Designing a minibinder for Regulator of nucleoside diphosphate kinase

Our target was Regulator of nucleoside diphosphate kinase, with this sequence: MPPSILVSSHDLARLEAMLESSALNNHPAAAALADELGRARVVPPDQIPGDVVTMHSRIECEDELHGERHTLTLVYPHEADVQHSRISVLAPVGTALLGLSVGQSIDWRAPGGRDLRLRVTAVHDQPEAAGDFRR

The binder started as: MKISEEAQGLLRKVLKAKDPRERERYLEIFLEEESLFEDDPDFSEFLESLKEEYKGNPEARLVLWTYFGV

The predicted pose of the binder on its target:
């Protein structure tokens, strides 16, 4: 069973509005994100714990199956910028990390059938932790 | 190899793009056309070859990892 995830009500509203766009209709990445959001526990932004991956958080994570570590910032698709490690929430790894807490792992299968086991090792620059509930 | 030369070319454009918006557009086109590659060993082998080819390019490696798990 995948771990429970937490999503702020602000992020959920923005993510749902994004998923309603005609550009993402029938898009496999949008379906994967919608499935994750369907199992999320929704909390107000001022109640989300500081160790939860939220939109615009900077994340340290590890692929436990392959021993690789990565740092990235989770963003909306129009904000993606790989040069600055800003990764779309629609990227498979981005979808997998949303709403996890430090220390949680998720098994995730990337396109092409590769298996990953992703563990969140740190969350930095979480907007909610700085009192920014509208980013 | 089951991956067409056209699809391989699209993925190479994704990895080479300097403009973030252009990269995302190539990715969208690639992902719409390549849904049939799940569990394909030839696709997996191609991805490993790209990982080696682009090992000196941190941006390309991040794209490969975040979208394809390689």
């Amino acid at each position: 069973m995948p771990p429970s995830i937490l999503v702020s009500s602000h992020d959920l509203a923005r993510l749902e509005a994004m998923l309603e766009s005609s550009a993402l209709n029938n898009h496999p990445a949008a379906a994967a994100l919608a499935d994750e959001l369907g199992r999320a526990r929704v909390v107000p932004p001022d109640q989300i714990p500081g160790d939860v991956v939220t939109m615009h958080s900077r994340i340290e994570c590890e692929d436990e199956l392959h021993g690789e570590r990565h740092t990235l910032t989770l963003v909306y698709p129009h904000e993606a910028d790989v040069q600055h490690s800003r990764i779309s929430v629609l990227a498979p790894v981005g979808t997998a990390l949303l709403g996890l807490s430090v220390g949680q792992s998720i098994d995730w299968r990337a396109p092409g059938g590769r298996d990953l086991r992703l563990r969140v090792t740190a969350v930095h620059d979480q907007p909610e932790a700085a009192g920014d509930f509208r980013r | 190899m089951k991956i067409s030369e056209e699809a391989q070319g699209l993925l190479r454009k994704v990895l080479k793009a300097k403009d973030p918006r252009e990269r995302e557009r190539y990715l969208e086109i690639f992902l719409e056309e390549e849904s049939l590659f799940e569990d394909d060993p030839d696709f997996s082998e191609f991805l490993e070859s790209l990982k080696e080819e682009y090992k000196g390019n941190p941006e390309a490696r991040l794209v490969l990892w975040t979208y394809f798990g390689v």

Every structure and effect on binding described here came from computational prediction, not from laboratory measurement.

The first candidate changed leucine 15 to glutamate and tryptophan 65 to phenylalanine, and was predicted to impair binding. Position 15 had no steady target contact either way. Phe65, on the binder's fourth helix, kept tryptophan's partners, target Cys61, His70, Val93 and Leu118, although binder Arg23 lost touch with target Val82. These contacts offered little explanation. The starting design remained the reference, meaning the best so far, on which each new candidate was built.

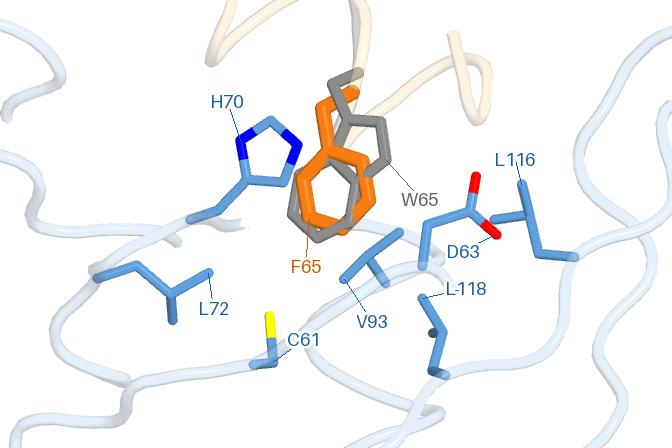
Tryptophan 65 to phenylalanine, with the old side chain gray, the new one orange, and target residues including Cys61, His70, Val93 and Leu118 blue. These views use one predicted model apiece and draw its polar contacts as dashes; the text counts only contacts that most of the models share.

Changing glutamate 59 to histidine and leucine 62 to serine was predicted to destabilize the complex. Glu59 had rested against target Val82 and Gln83, and Leu62 against Val82, Ser85 and Ile87. The candidate could not be placed reliably, but a small, polar serine would plausibly cover that largely hydrophobic patch poorly.

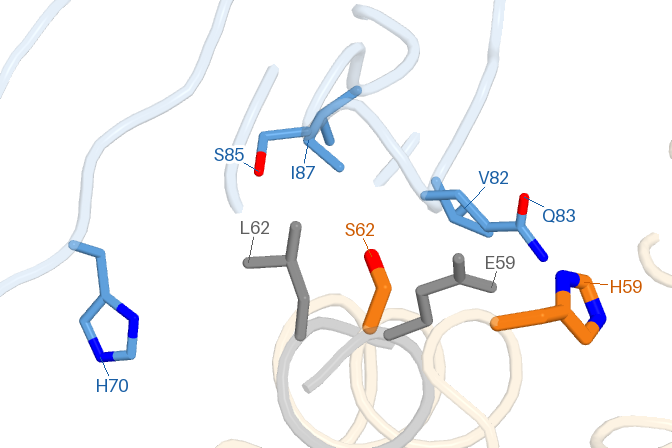
Leucine 62 to serine and glutamate 59 to histidine, with target Val82, Gln83, Ser85 and Ile87.

Next came glutamate 48 to tryptophan, tryptophan 65 to leucine and threonine 66 to leucine, together predicted to impair binding severely. In the reference, Glu48 formed a salt bridge with target Arg114, while Thr66, next to the well-packed Trp65, touched target Ile87 and shared a backbone hydrogen bond with Val93. No dependable arrangement emerged, so no single replacement could be blamed.

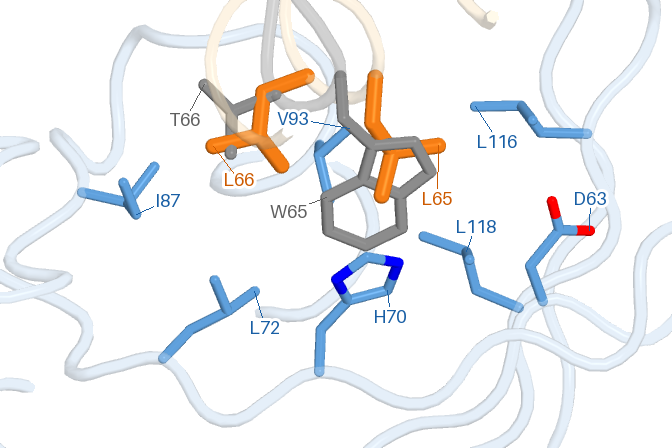
Tryptophan 65 to leucine and threonine 66 to leucine, with target His70, Ile87, Val93 and Leu118.

Arginine 21 to valine, glutamate 38 to alanine and arginine 61 to methionine left predicted binding about the same. In a binder loop, Ala38 made a backbone hydrogen bond with target Gly112, which glutamate had only grazed. Position 61 lost a faint contact with target Glu68, and position 21 stayed off the interface. The replacements were not kept.

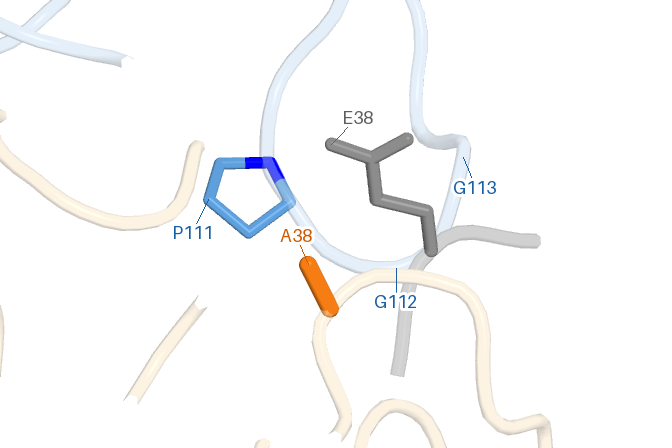
Glutamate 38 to alanine, with target Pro111, Gly112 and Gly113.

With aspartate 39 to asparagine and aspartate 40 to asparagine, the predicted stability of the complex hardly moved. Asn39 gave up the salt bridge to target Arg109 and merely brushed Gly112, while position 40 had no regular partner before or after. That salt bridge therefore seemed dispensable.

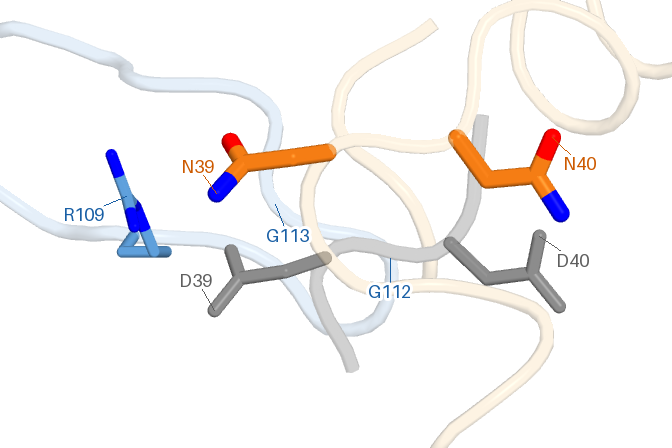
Aspartate 39 to asparagine and aspartate 40 to asparagine, with target Arg109, Gly112 and Gly113.

Glutamate 38 to isoleucine, paired with glutamate 48 to arginine, was also predicted to leave binding essentially unchanged. The backbone of Ile38 hydrogen-bonded with target Gly112 and Gly113, and binder Phe43 picked up target Pro111, but Arg48 lost the salt bridge to target Arg114. The gains and loss may have cancelled, or each may have mattered little. The reference stood.

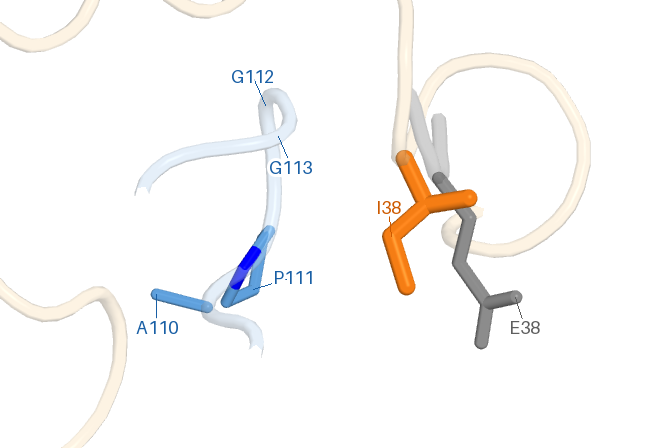
Glutamate 38 to isoleucine, with target Ala110, Pro111, Gly112 and Gly113.

A candidate combining arginine 21 to leucine, tyrosine 67 to valine and phenylalanine 68 to glutamine was predicted to destabilize the complex greatly. Tyr67 had lain against target Ala91 and Pro92, and Phe68 had skimmed target Ala110, Pro111 and Arg114. The new placement was uncertain. Aromatic rings pack well on proline, and removing these may have cost both target contact and support within the binder.

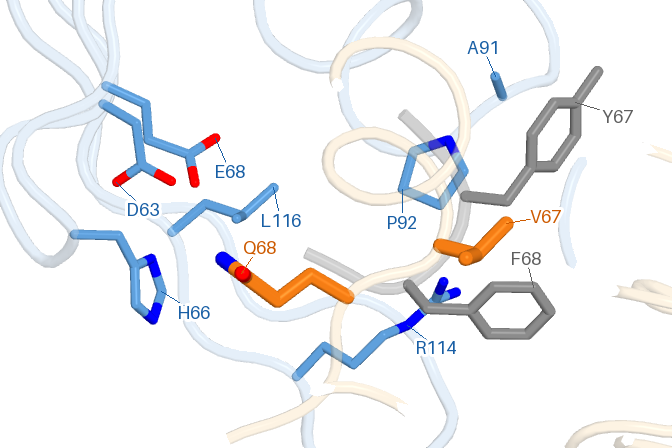
Phenylalanine 68 to glutamine and tyrosine 67 to valine, with target Ala91, Pro92, Arg114 and Leu116.

Phenylalanine 43 to asparagine, tryptophan 65 to leucine and glycine 69 to glutamate were together predicted to impair binding sharply. Phe43 had contacted target Gly112, and Gly69 had sat at the edge of target Ala110, Arg114 and Leu116. Again no trustworthy arrangement emerged. Both candidates with Leu65 had now fared badly, suggesting, without isolating the cause, that the target surface around His70 preferred a ring.

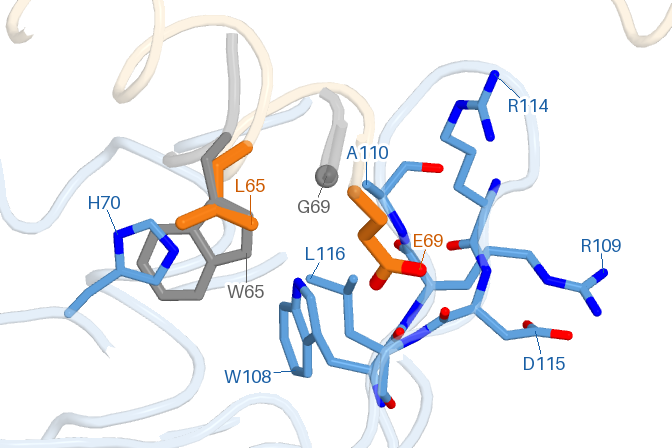
Tryptophan 65 to leucine and glycine 69 to glutamate, overlaid on the reference's pose, with target His70, Ala110, Arg114 and Leu116.

Changing phenylalanine 37 to valine and glycine 69 to serine made no appreciable difference to predicted binding. Position 37 still just reached target Gly112, while Ser69 settled against target Arg114 and Leu116 and hydrogen-bonded to the Arg114 backbone. Binder Arg61 took over from Lys51 in pairing with target Glu68, and binder Trp65 traded target Cys61 for Asp63. This reshuffled design was set aside.

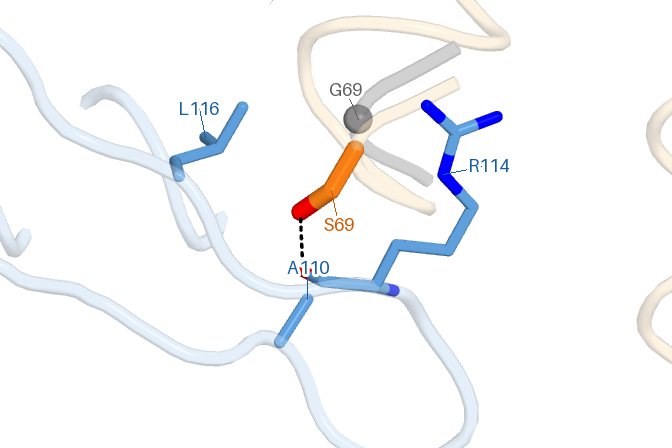
Glycine 69 to serine, with target Ala110, Arg114 and Leu116.

Arginine 21 to alanine, aspartate 39 to alanine and leucine 62 to tyrosine were predicted to destabilize the complex. Ala39 lost the bridge to target Arg109, and Tyr62 kept target Val82 but lost Ser85 and Ile87, although binder Trp65 gained a hydrogen bond to target His70. Since positions 21 and 39 had tolerated other replacements, a poor fit of the bulkier tyrosine seemed the likeliest cause.

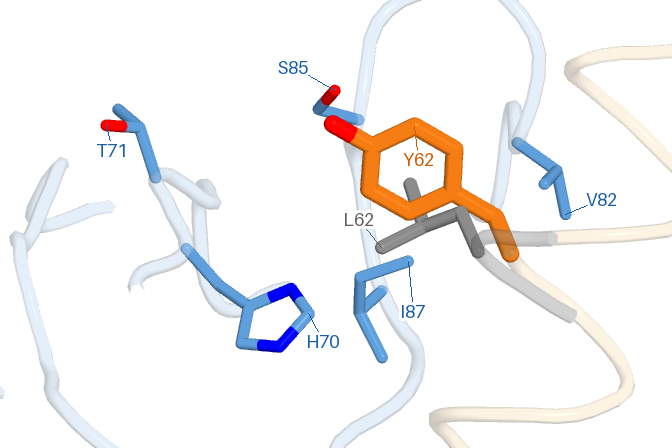
Leucine 62 to tyrosine, with target Val82, Ser85 and Ile87.

Glutamate 28 to methionine, together with tryptophan 65 to phenylalanine, was predicted to improve binding, and this candidate became the reference. Glu28, on the second helix, had lacked a steady partner, whereas Met28 lay against target His27 and Leu90 and made a backbone hydrogen bond to His27. Nearby, binder Leu31 gained target Pro92, and binder Glu32 gained target His27 and Pro28. Phe65 kept the same partners and had appeared earlier in a poorer candidate, so the benefit probably came from methionine's flexible, nonpolar chain extending the interface.

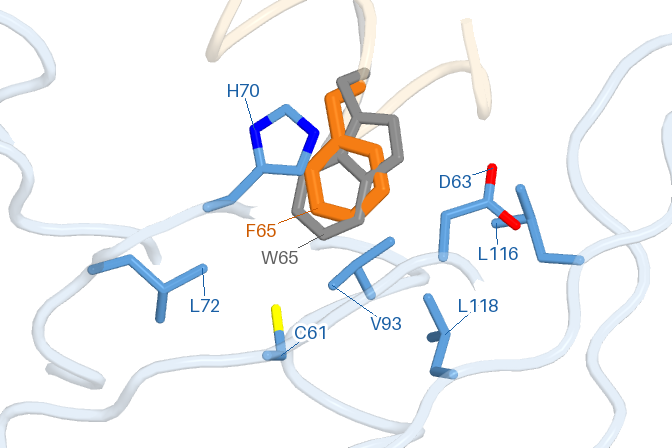
Tryptophan 65 to phenylalanine, with target Cys61, His70, Val93 and Leu118.

On that background, glutamate 32 to arginine, glutamate 34 to arginine and threonine 66 to serine were predicted to stabilize the complex further. Arg32 kept target His27, left Pro28 and hydrogen-bonded to the backbone of Ala23 and Asn25. Arg34 kept target Pro111 and bonded to the backbone of Arg109, whose salt bridge with binder Asp39 reappeared. Ser66 retained target Ile87 and the backbone bond to Val93, but lost threonine's packing against Val93. Arginine's long reach toward backbone oxygens may explain the gain, though no replacement was tested alone. All three entered the new reference.

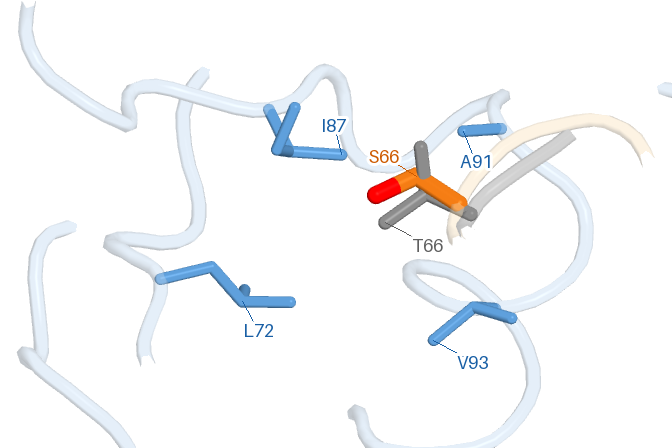
Threonine 66 to serine, with target Leu72, Ile87, Ala91 and Val93.

Methionine 28 to glutamate with leucine 31 to phenylalanine was predicted to impair binding greatly. Glu28 lost target Leu90 and scarcely reached His27, while Phe31 moved from target Pro92 to Pro111. Hydrogen bonds from binder Glu24 to target Ser88 and binder Arg34 to target Arg109 also disappeared. This fitted a useful role for Met28, although the larger ring at 31 may have shared the blame.

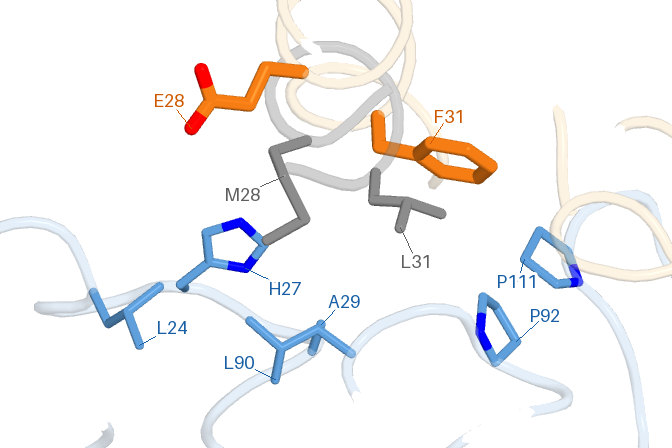
Leucine 31 to phenylalanine and methionine 28 to glutamate, with target His27, Leu90, Pro92 and Pro111.

After arginine 23 to glutamine, serine 35 to histidine and leucine 36 to lysine, predicted binding was much as before, and the reference stayed. Gln23 touched target Val82 more lightly than arginine had, and positions 35 and 36 remained without steady partners. The bridge from binder Asp39 to target Arg109 vanished, again at no evident cost.

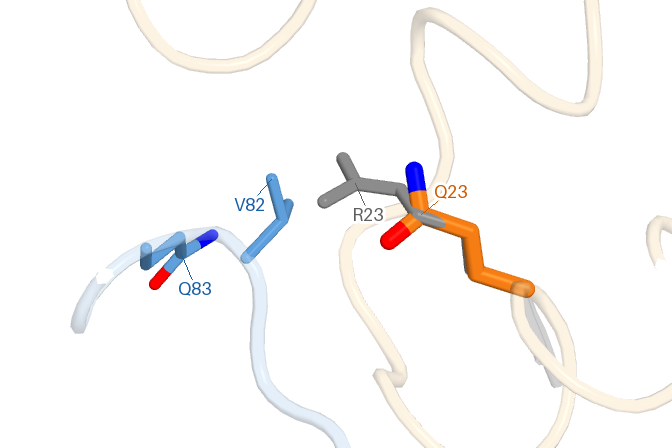
Arginine 23 to glutamine, with target Val82 and Gln83.

Leucine 31 to isoleucine, phenylalanine 37 to glycine and valine 63 to glutamate were predicted to destabilize the complex severely. Ile31 left target Pro92 for Pro111, while Gly37 still grazed target Gly112 and Glu63 still met target Val82. The binder shifted, with its Pro20 moving from target Asp81 to His78 and Ala80, and its Arg23 and Glu24 losing their packing. A branch close to the helix backbone, a helix-loosening glycine or a charge against valine could each have contributed.

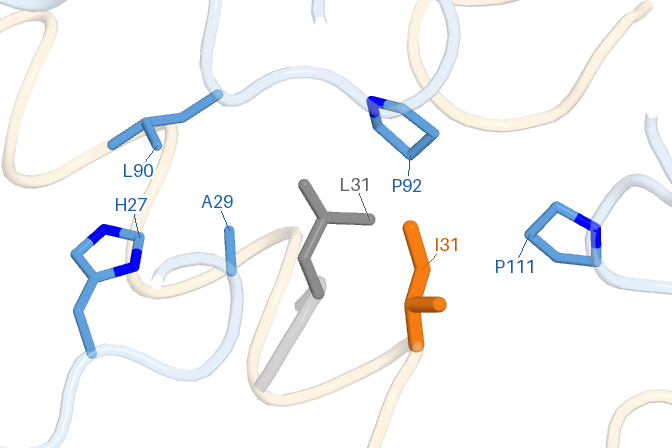
Leucine 31 to isoleucine, with target Leu90, Pro92 and Pro111.

For leucine 31 to arginine, glutamate 48 to isoleucine and phenylalanine 65 to leucine, the prediction was strongly impaired binding. Arg31 kept target Pro92 and added His27, Ala29 and a hydrogen bond to the Leu90 backbone, but binder Arg32 lost its bonds to target Ala23 and Asn25. Ile48 gave up the bridge to target Arg114. Leu65 held target His70 and gained Leu116, but lost Cys61, Val93 and Leu118. The new contacts apparently could not repay these losses.

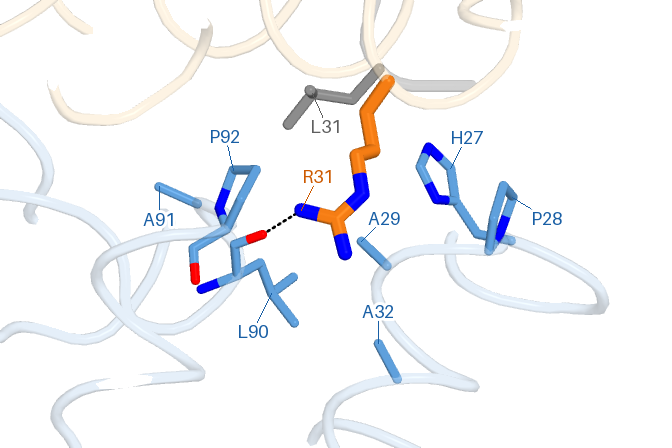
Leucine 31 to arginine, with target His27, Ala29, Leu90 and Pro92.

Arginine 34 to isoleucine, glutamate 48 to arginine and leucine 62 to proline were predicted to destabilize the complex greatly. Ile34 kept target Pro111 but lost the bond to Arg109, and Arg48 no longer paired with target Arg114. Pro62 made only glancing contact with target Val82 and Ser85, and binder Glu59 came away from Val82. Proline disrupts helices, making it a likely, though unproven, contributor.

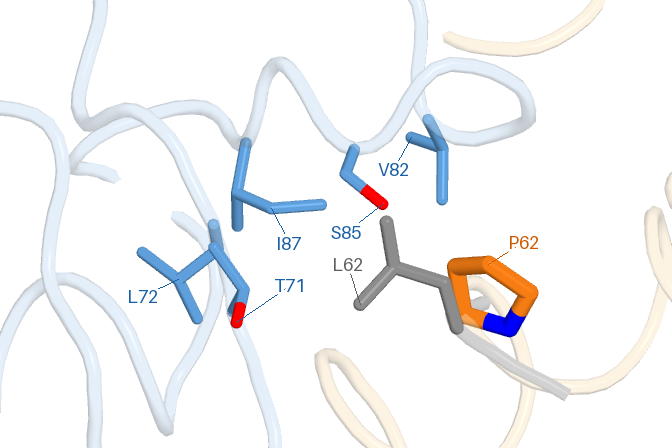
Leucine 62 to proline, with target Val82, Ser85 and Ile87.

The best design overall thus carried Met28, Arg32, Arg34, Phe65 and Ser66, a combination predicted to improve binding greatly over the start. Its sequence was: MKISEEAQGLLRKVLKAKDPRERERYLMIFLRERSLFEDDPDFSEFLESLKEEYKGNPEARLVLFSYFGV

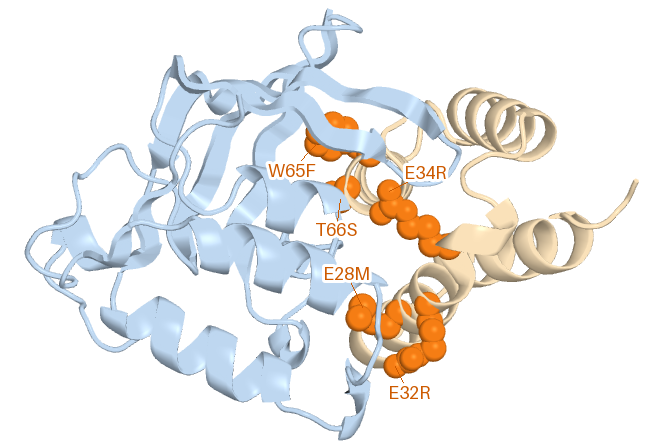
The whole final complex, with the target pale blue, the binder pale orange, and side chains that differ from the start as orange spheres.

So what did this target want? On the binder's fourth helix, the predictions favored leucine at 62 against target Val82, Ser85 and Ile87, and an aromatic ring at 65 against Cys61, His70, Val93 and Leu118. They accepted serine or threonine at 66, whose backbone bonded to target Val93, and the better designs kept Tyr67 against target Ala91 and Pro92. On the second helix, they favored methionine at 28 against target His27 and Leu90, leucine at 31 against target Pro92, and arginines at 32 and 34 reaching the target's backbone. The salt bridges from binder Asp39 and Glu48 appeared less important, and extra hydrogen bonds from binder loop positions 38 and 69 brought no clear gain.

Because replacements always came in groups, the warnings remain inferences. Still, the predictions disfavored serine, tyrosine or proline at binder position 62, leucine at 65, removing the rings at 67 and 68 together, returning glutamate to 28, and exchanging Leu31 for phenylalanine, isoleucine or arginine. Overall, they favored well-fitted nonpolar side chains on both helices, flanked by hydrogen bonds to the target's backbone.